The target is a DUF433 domain-containing protein from a Chloroflexota bacterium: MLVFEKEQVPLHYDKYGAVRVIGSRVTLDTIVSFFEQGESPEEIVDGFPTLRRADVYAIVSYYLKNKTAVRAYLREREKRAKTLRKKVETRSNTRDLKKRLLARQTAK

The starting binder is a nanobody (VHH): QVQLQESGGGLVQAGGSLRLSCAVSGIIFSILIMYWYRQAPGKQRELVAIIRDDGSTAYADSAKGRFTISRDNTKNTVYLQMDNLKPEDTAVYYCNAKDDKTRYWGQGTQVTVSS

A model of the two together, with the target as the first chain:
């Protein structure tokens, strides 16, 4: 006899607030990104060996039913990522400048 | 005959950068969807990045923020700029192209990142 119960979406928050597939390091961001670029759930599964077929289809279904909430989540993630990149770039630029100044001093 | 030829691989220290190239011949490049995959020793091949014919892109988690896919339709070439490389990025990197019906694979280029 078939039973029709609600199934949990195979997603969880990691300790840094990123939503990931249960049993994989792949994020919701990645699945949605490739899906929005026209990749089918089958193509996504084939591209990420740690993903299970049933999970990818469930996640794409969840996204299609919850676009507003997922897009808001993804926008906030991108905003945080841009901020972190700027901080790293600033520190790298400072190190590079210092390295060049020291090199000029020794090249004399 | 359709050919995809990767280049630009090599040995690099952790934190370093490499730029991979994939030259495409024998097909109209501007209509292709281009991909980079990689395969680490003992692992299955995994998707790294996509660039569509309109230039829009997507990235795997391992690549996001560090790798940039781009294309130059005048040179029939797709690129993967890899920055802040880590030992776990060590793999054979494969170029892949898709038209409406067929996927085409390159032979791969080795990237080795030493600690």
């Amino acid at each position: 006899m078939l039973v029709f119960e609600k199934e949990q979406v195979p997603l969880h928050y990691d300790k840094y607030g990123a939503v990931r597939v249960i049993g994989s390091r792949v994020t919701l961001d990645t699945i949605v990104s490739f899906f929005e670029q026209g990749e089918s759930p089958e193509e996504i599964v084939d591209g990420f060996p740690t993903l299970r077929r049933a999970d990818v289809y469930a996640i794409v279904s969840y996204y299609l039913k919850n676009k507003t909430a997922v897009r808001a989540y993804l926008r906030e993630r991108e905003k945080r990522a841009k901020t972190l990149r700027k901080k790293v770039e600033t520190r790298s630029n400072t190190r590079d400048l210092k390295k060049r100044l020291l090199a000029r001093q020794t090249a004399k | 005959q359709v050919q995809l030829q990767e280049s630009g691989g090599g040995l690099v220290q952790a934190g370093g950068s490499l730029r991979l190239s994939c030259a495409v011949s024998g097909i109209i490049f501007s209509i292709l969807i281009m991909y980079w995959y990689r395969q680490a020793p003992g692992k299955q091949r995994e998707l790294v990045a996509i660039i569509r014919d309109d230039g829009s892109t997507a990235y795997a988690d391992s690549a996001k923020g560090r790798f940039t896919i781009s294309r130059d339709n005048t040179k029939n070439t797709v690129y993967l700029q890899m920055d802040n490389l880590k030992p776990e990025d060590t793999a054979v990197y494969y170029c892949n192209a898709k038209d409406d019906k067929t996927r085409y694979w390159g032979q791969g280029t080795q990237v080795t990142v030493s600690s």

Residues are numbered sequentially along each chain, not by an antibody scheme. Every structure and binding effect described here is computed, and none has been measured in the laboratory.

The site spans helices and loops of the target. Its hydrophobic part, Phe34, Phe48 and Pro49, mostly meets the binder's framework and CDR2. Target Gln37 faces CDR2, while the acidic Glu39 and Glu43 meet basic residues of CDR3. Each round edits the parent, meaning the best design so far.

The first round, I50Y, ranks far worse than the starting design. Binder Ile50, in CDR2, rests against target Phe34 and Glu39, whereas the tyrosine variant has no reliable predicted pose. The larger ring probably does not fit this space.

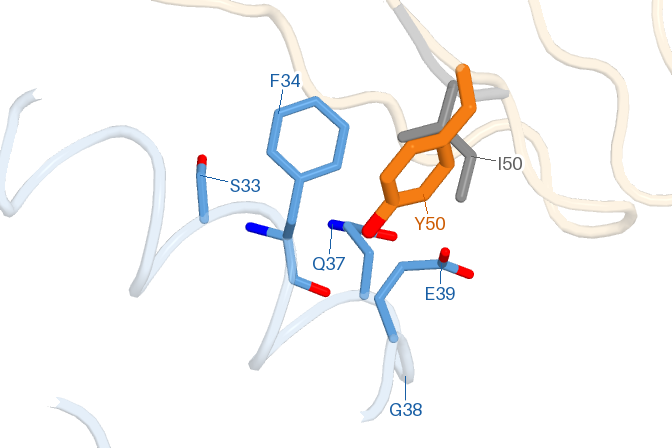
I50Y is laid onto the parent's pose, with the old side chain gray, the new one orange, and target residues including Phe34, Gln37 and Glu39 blue. Dashes in these pictures mark polar contacts in a single prediction; some don't hold up in repeat predictions, and the text doesn't count them.

With R52N, predicted binding is greatly reduced. The binder's Arg52, also in CDR2, lies against target Gln37 and hydrogen-bonds to its backbone. With asparagine the complex cannot be modelled confidently, which suggests that this parent depends on the arginine's hold on Gln37.

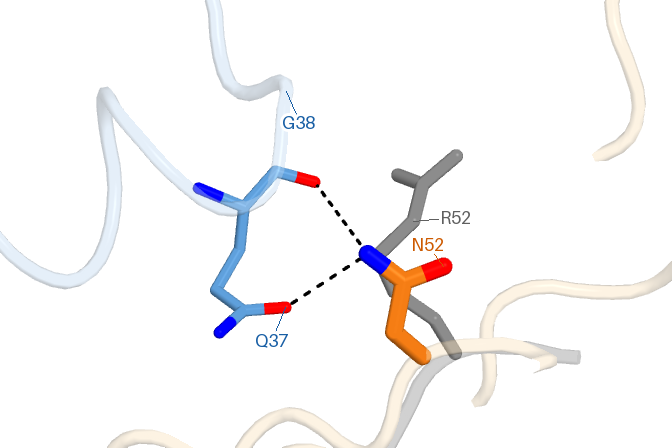
R52N is shown beside target Gln37 and Gly38.

R103G, in CDR3, is far inferior by the score. Binder Arg103 forms salt bridges with target Glu39 and Glu43. Glycine removes the charge and makes the backbone more flexible, and either could explain why no convincing pose emerges.

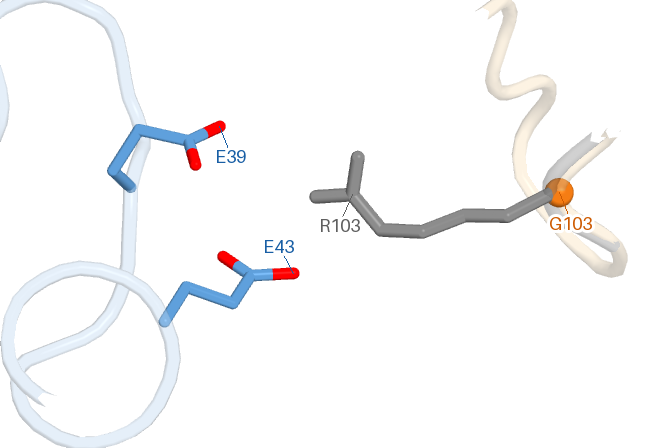
R103G is laid onto the parent's pose near target Glu39 and Glu43.

The CDR2 combination R52Y+S56T+Y59F ranks much worse. In the parent, Arg52 and Ser56 both hydrogen-bond to target Gln37, while Tyr59 only grazes target Thr30 and Phe34. The variant's placement is uncertain, and the loss cannot be assigned to any one edit.

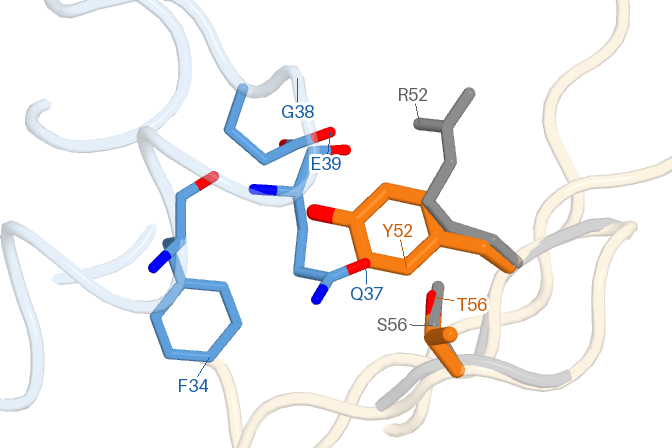
R52Y and S56T are laid onto the parent's pose near target Phe34, Gln37 and Glu39.

Y35W+R52P+R103K sharply reduces predicted binding. Binder Tyr35, in CDR1, sits against target Glu39 and hydrogen-bonds to it, so all three edits replace polar contacts. Tryptophan lacks the hydroxyl, proline cannot donate a hydrogen bond, and lysine keeps the charge with less reach. No dependable pose shows which matters, and the starting design remains the parent.

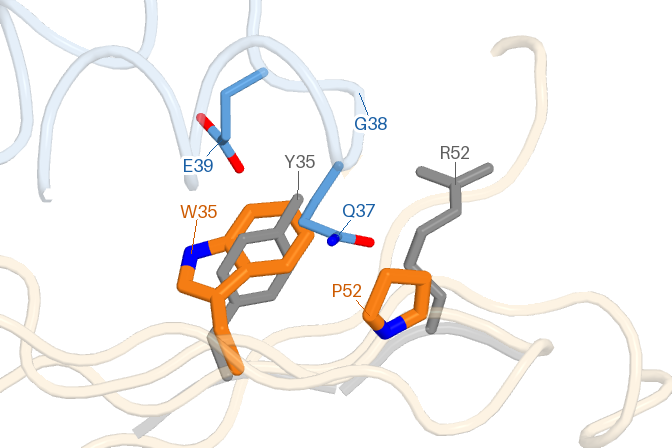
R52P and Y35W appear with target Gln37, Gly38 and Glu39.

T57N, in CDR2, ranks better. Binder Thr57 hardly meets target Gln37, but Asn57 hydrogen-bonds to it through its own backbone, and binder Ile50 now also leans on Gln37. Since the new bond uses the main chain, the benefit may come from a small adjustment of the loop. T57N is carried forward.

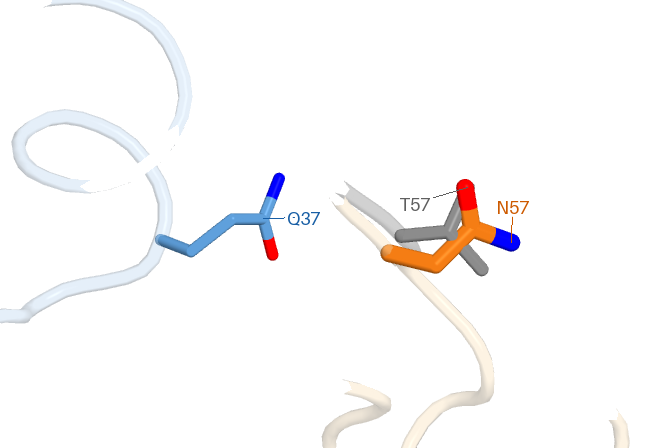
T57N is shown next to target Gln37.

On this new parent, R52N is far inferior by the score. Binder Arg52 still lies along target Gln37 and bonds to its backbone, and replacing it again leaves no trustworthy pose. Asn57 is apparently not enough to compensate.

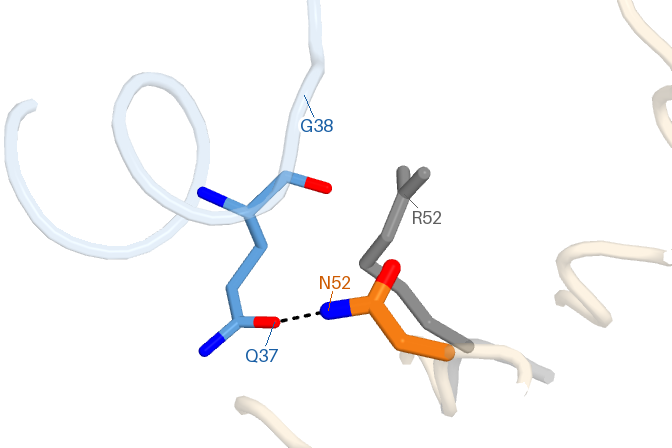
R52N, made on the T57N parent, appears with target Gln37 and Gly38.

Predicted binding is reduced by I50T. Binder Ile50 touches target Phe34, Gln37 and Glu39, but the smaller, more polar threonine keeps only Phe34. A new hydrogen bond from binder Lys64 to target Thr30 does not make up the difference. Together with I50Y, this suggests that the position suits a medium-sized hydrophobic side chain.

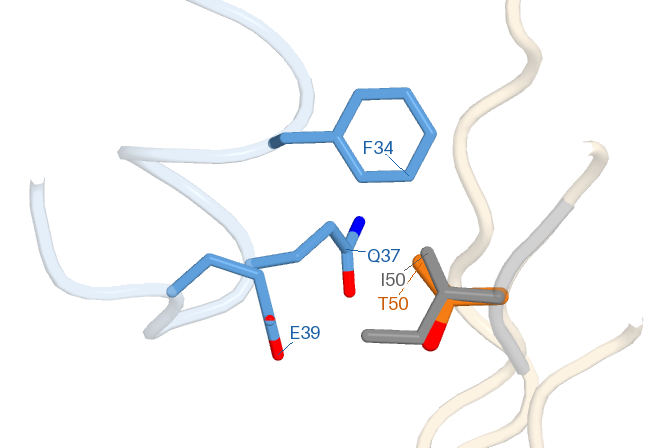
I50T is shown among target Phe34, Gln37 and Glu39.

I33N, in CDR1, ranks worse than the parent. Neither isoleucine nor asparagine makes a lasting contact with the target here, so the contacts do not explain the result.

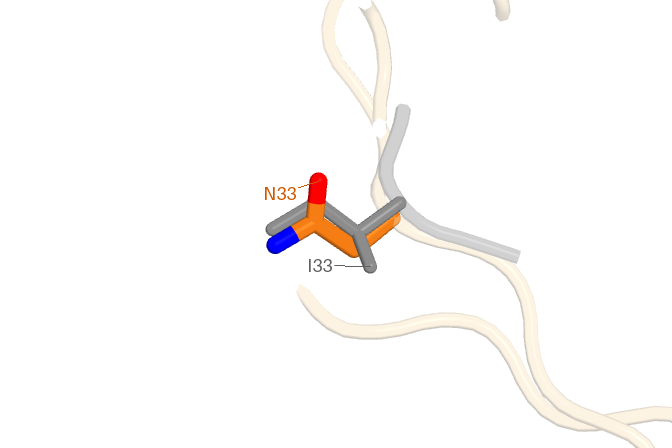
I33N is shown with no target residue close enough to draw.

I28T+I33K+D100S is superior by the score and becomes the parent. Unlike Ile33, binder Lys33 reaches the target, forming a salt bridge with Glu39 and a hydrogen bond to the backbone of Gln37. Meanwhile, binder Arg52 and Asn57 lose their hydrogen bonds to Gln37. Binder positions 28 (CDR1) and 100 (CDR3) have no persistent contact before or after. A long, positive side chain beside a glutamate is the likeliest source of the gain, but the round does not isolate it.

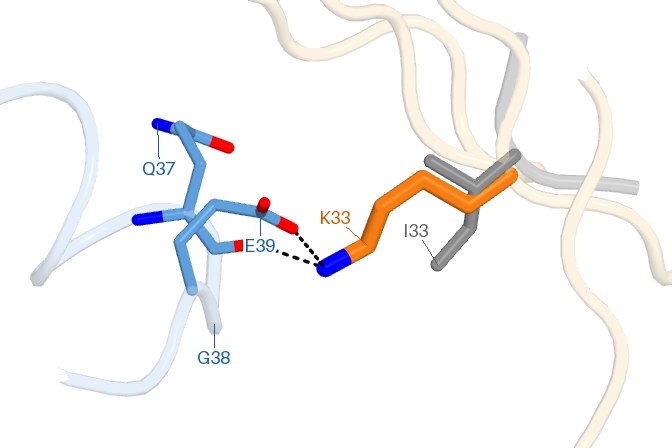
I33K appears with target Gln37, Gly38 and Glu39.

T102Q leaves predicted binding essentially unchanged. Neither residue at this CDR3 position holds a contact with the target. The neighboring binder Arg103 regains a salt bridge to target Glu39, without evident benefit, and the edit is not kept.

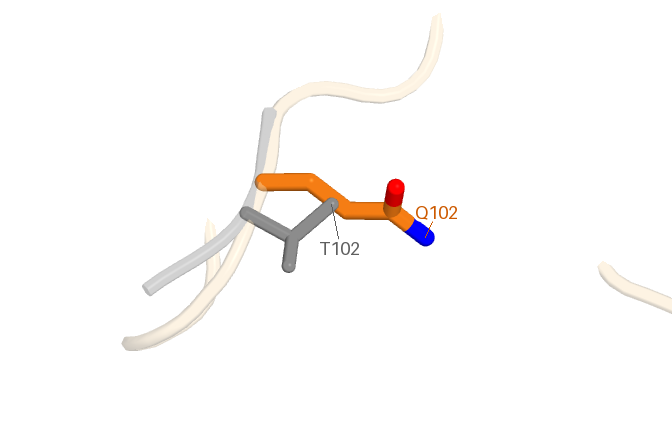
T102Q is shown with no target residue within drawing range.

K98M, in CDR3, ranks about level with the parent. Binder Lys98 forms a salt bridge with target Glu43, whereas the neutral methionine only brushes target Asp46, and the pose shifts. Binder Lys33 picks up Glu43 and gives up its bond to the backbone of target Gln37, which binder Arg52 recovers. Binder Tyr37 gains a hydrogen bond to the backbone of target Gly47, while binder Tyr35 loses its hold on target Glu39. These gains and losses seem to cancel, and Lys98 stays.

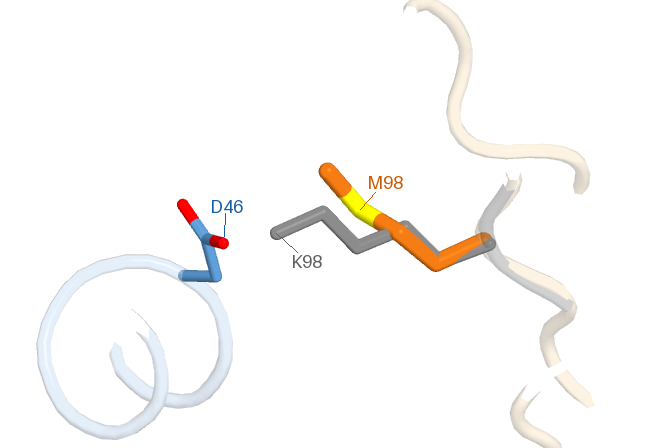
K98M is shown near target Asp46, with the parent laid onto the new pose.

R52N, made on the current parent, improves predicted binding. Here binder Arg52 merely rests on target Gln37, while Asn52 hydrogen-bonds to both its backbone and its side chain. Binder Ala58 also gains close contact with Gln37 as Ile50 loses it. The edit is carried forward.

The same edit ranks far worse on the earlier parents, and the only difference since its last test is I28T+I33K+D100S. Plausibly, once Lys33 has taken over the arginine's backbone bond, position 52 is free to use a short amide that pairs well with glutamine. An edit's value depends on the residues around it.

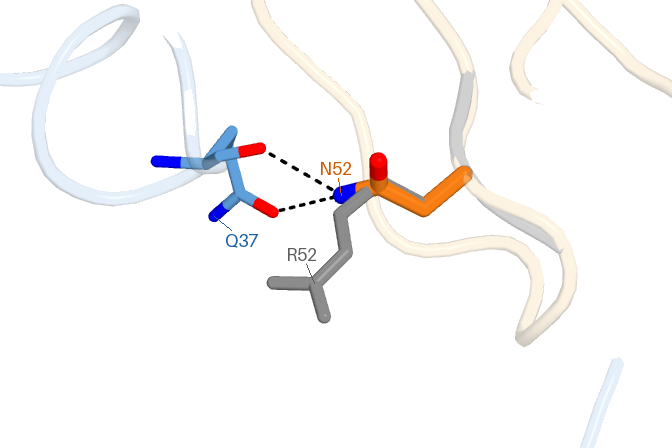
R52N is shown beside target Gln37, with the parent laid onto the new pose.

R103H is about equal to the parent by the score and is not kept. By now binder Arg103 only skims target Glu39 and Glu43, and histidine makes no stable contact. There seems to be little left to lose here, in contrast to the starting design, where R103G removes established salt bridges.

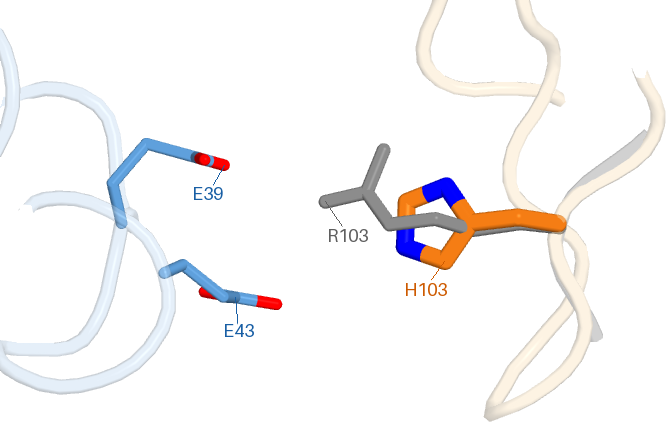
R103H appears with target Glu39 and Glu43.

A58E ranks far worse. Binder Ala58, in CDR2, tucks its methyl group against target Ser33, Phe34 and Gln37, and the glutamate variant cannot be placed with confidence. A longer, negative side chain probably crowds this snug spot, and may also be repelled by the acidic site.

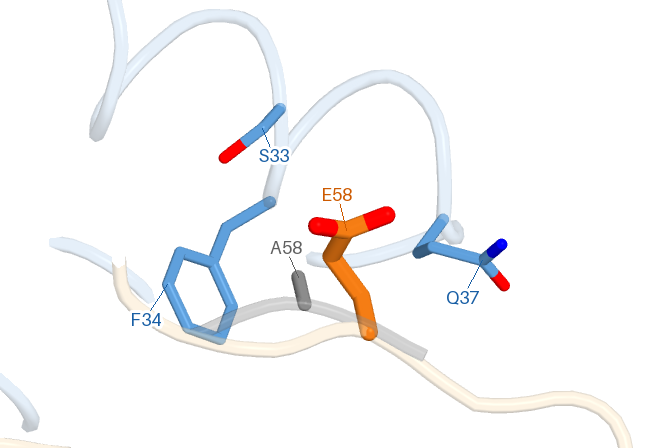
A58E is shown with target Ser33, Phe34 and Gln37.

With N57L, predicted binding is about the same, so the parent stands. Both asparagine and leucine make only glancing contact with target Gln37. The backbone bond that came with T57N has already gone, which may be why this binder position tolerates the swap.

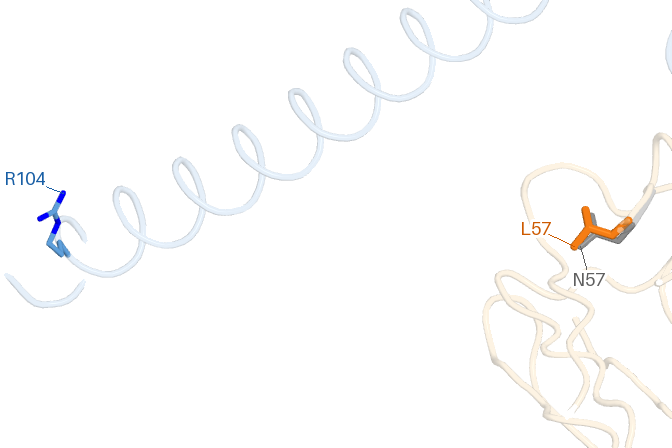
N57L is shown with target Arg104.

The best design overall carries I28T+I33K+R52N+T57N+D100S. It ranks far better than the start, and its interface is predicted with confidence.

Its sequence is: QVQLQESGGGLVQAGGSLRLSCAVSGITFSILKMYWYRQAPGKQRELVAIINDDGSNAYADSAKGRFTISRDNTKNTVYLQMDNLKPEDTAVYYCNAKDSKTRYWGQGTQVTVSS

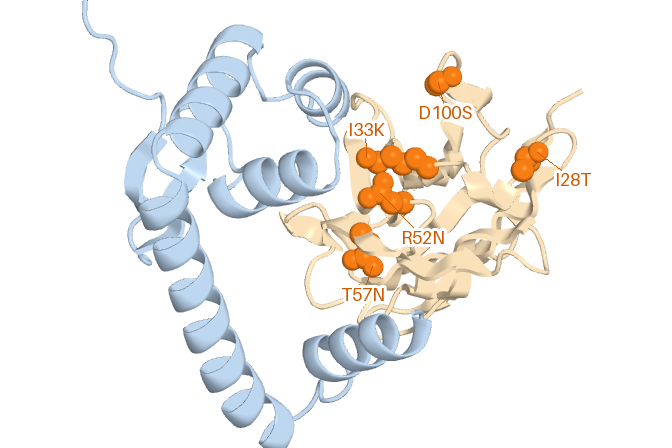
The final complex is shown with the target pale blue, the binder pale orange, and side chains that differ from the start as orange spheres.

The predictions favor a binder that surrounds target Gln37 with hydrogen-bonding partners and meets the nearby glutamates with positive charge. Binder Asn52 and Ser56 bond to Gln37, and Lys33 links its backbone to target Glu39, which also accepts a hydrogen bond from binder Tyr35. Binder Lys98 pairs with target Glu43, although that charge appears replaceable, as does Arg103 in the later designs.

Over target Phe34, the favored side chains are nonpolar and closely sized: a medium one at binder Ile50 and a small one at Ala58. The framework supplies the rest, though no round tests it. Binder Leu47 covers target Phe34 and Phe48 and bonds backbone to backbone with Gly47. Binder Ala60 meets target Phe48, and binder Gln44 and Glu46 lie against target Pro49. Binder Asp61 hydrogen-bonds to target Thr27 and Thr30, with binder Lys64 joining it at Thr30.

The predictions argue against a bulky ring or a small polar residue at binder position 50, a long acidic one at 58, and asparagine at 33. They also disfavor removing Arg52 or Arg103 while these still make polar contacts, before another residue is in place to engage that part of the target.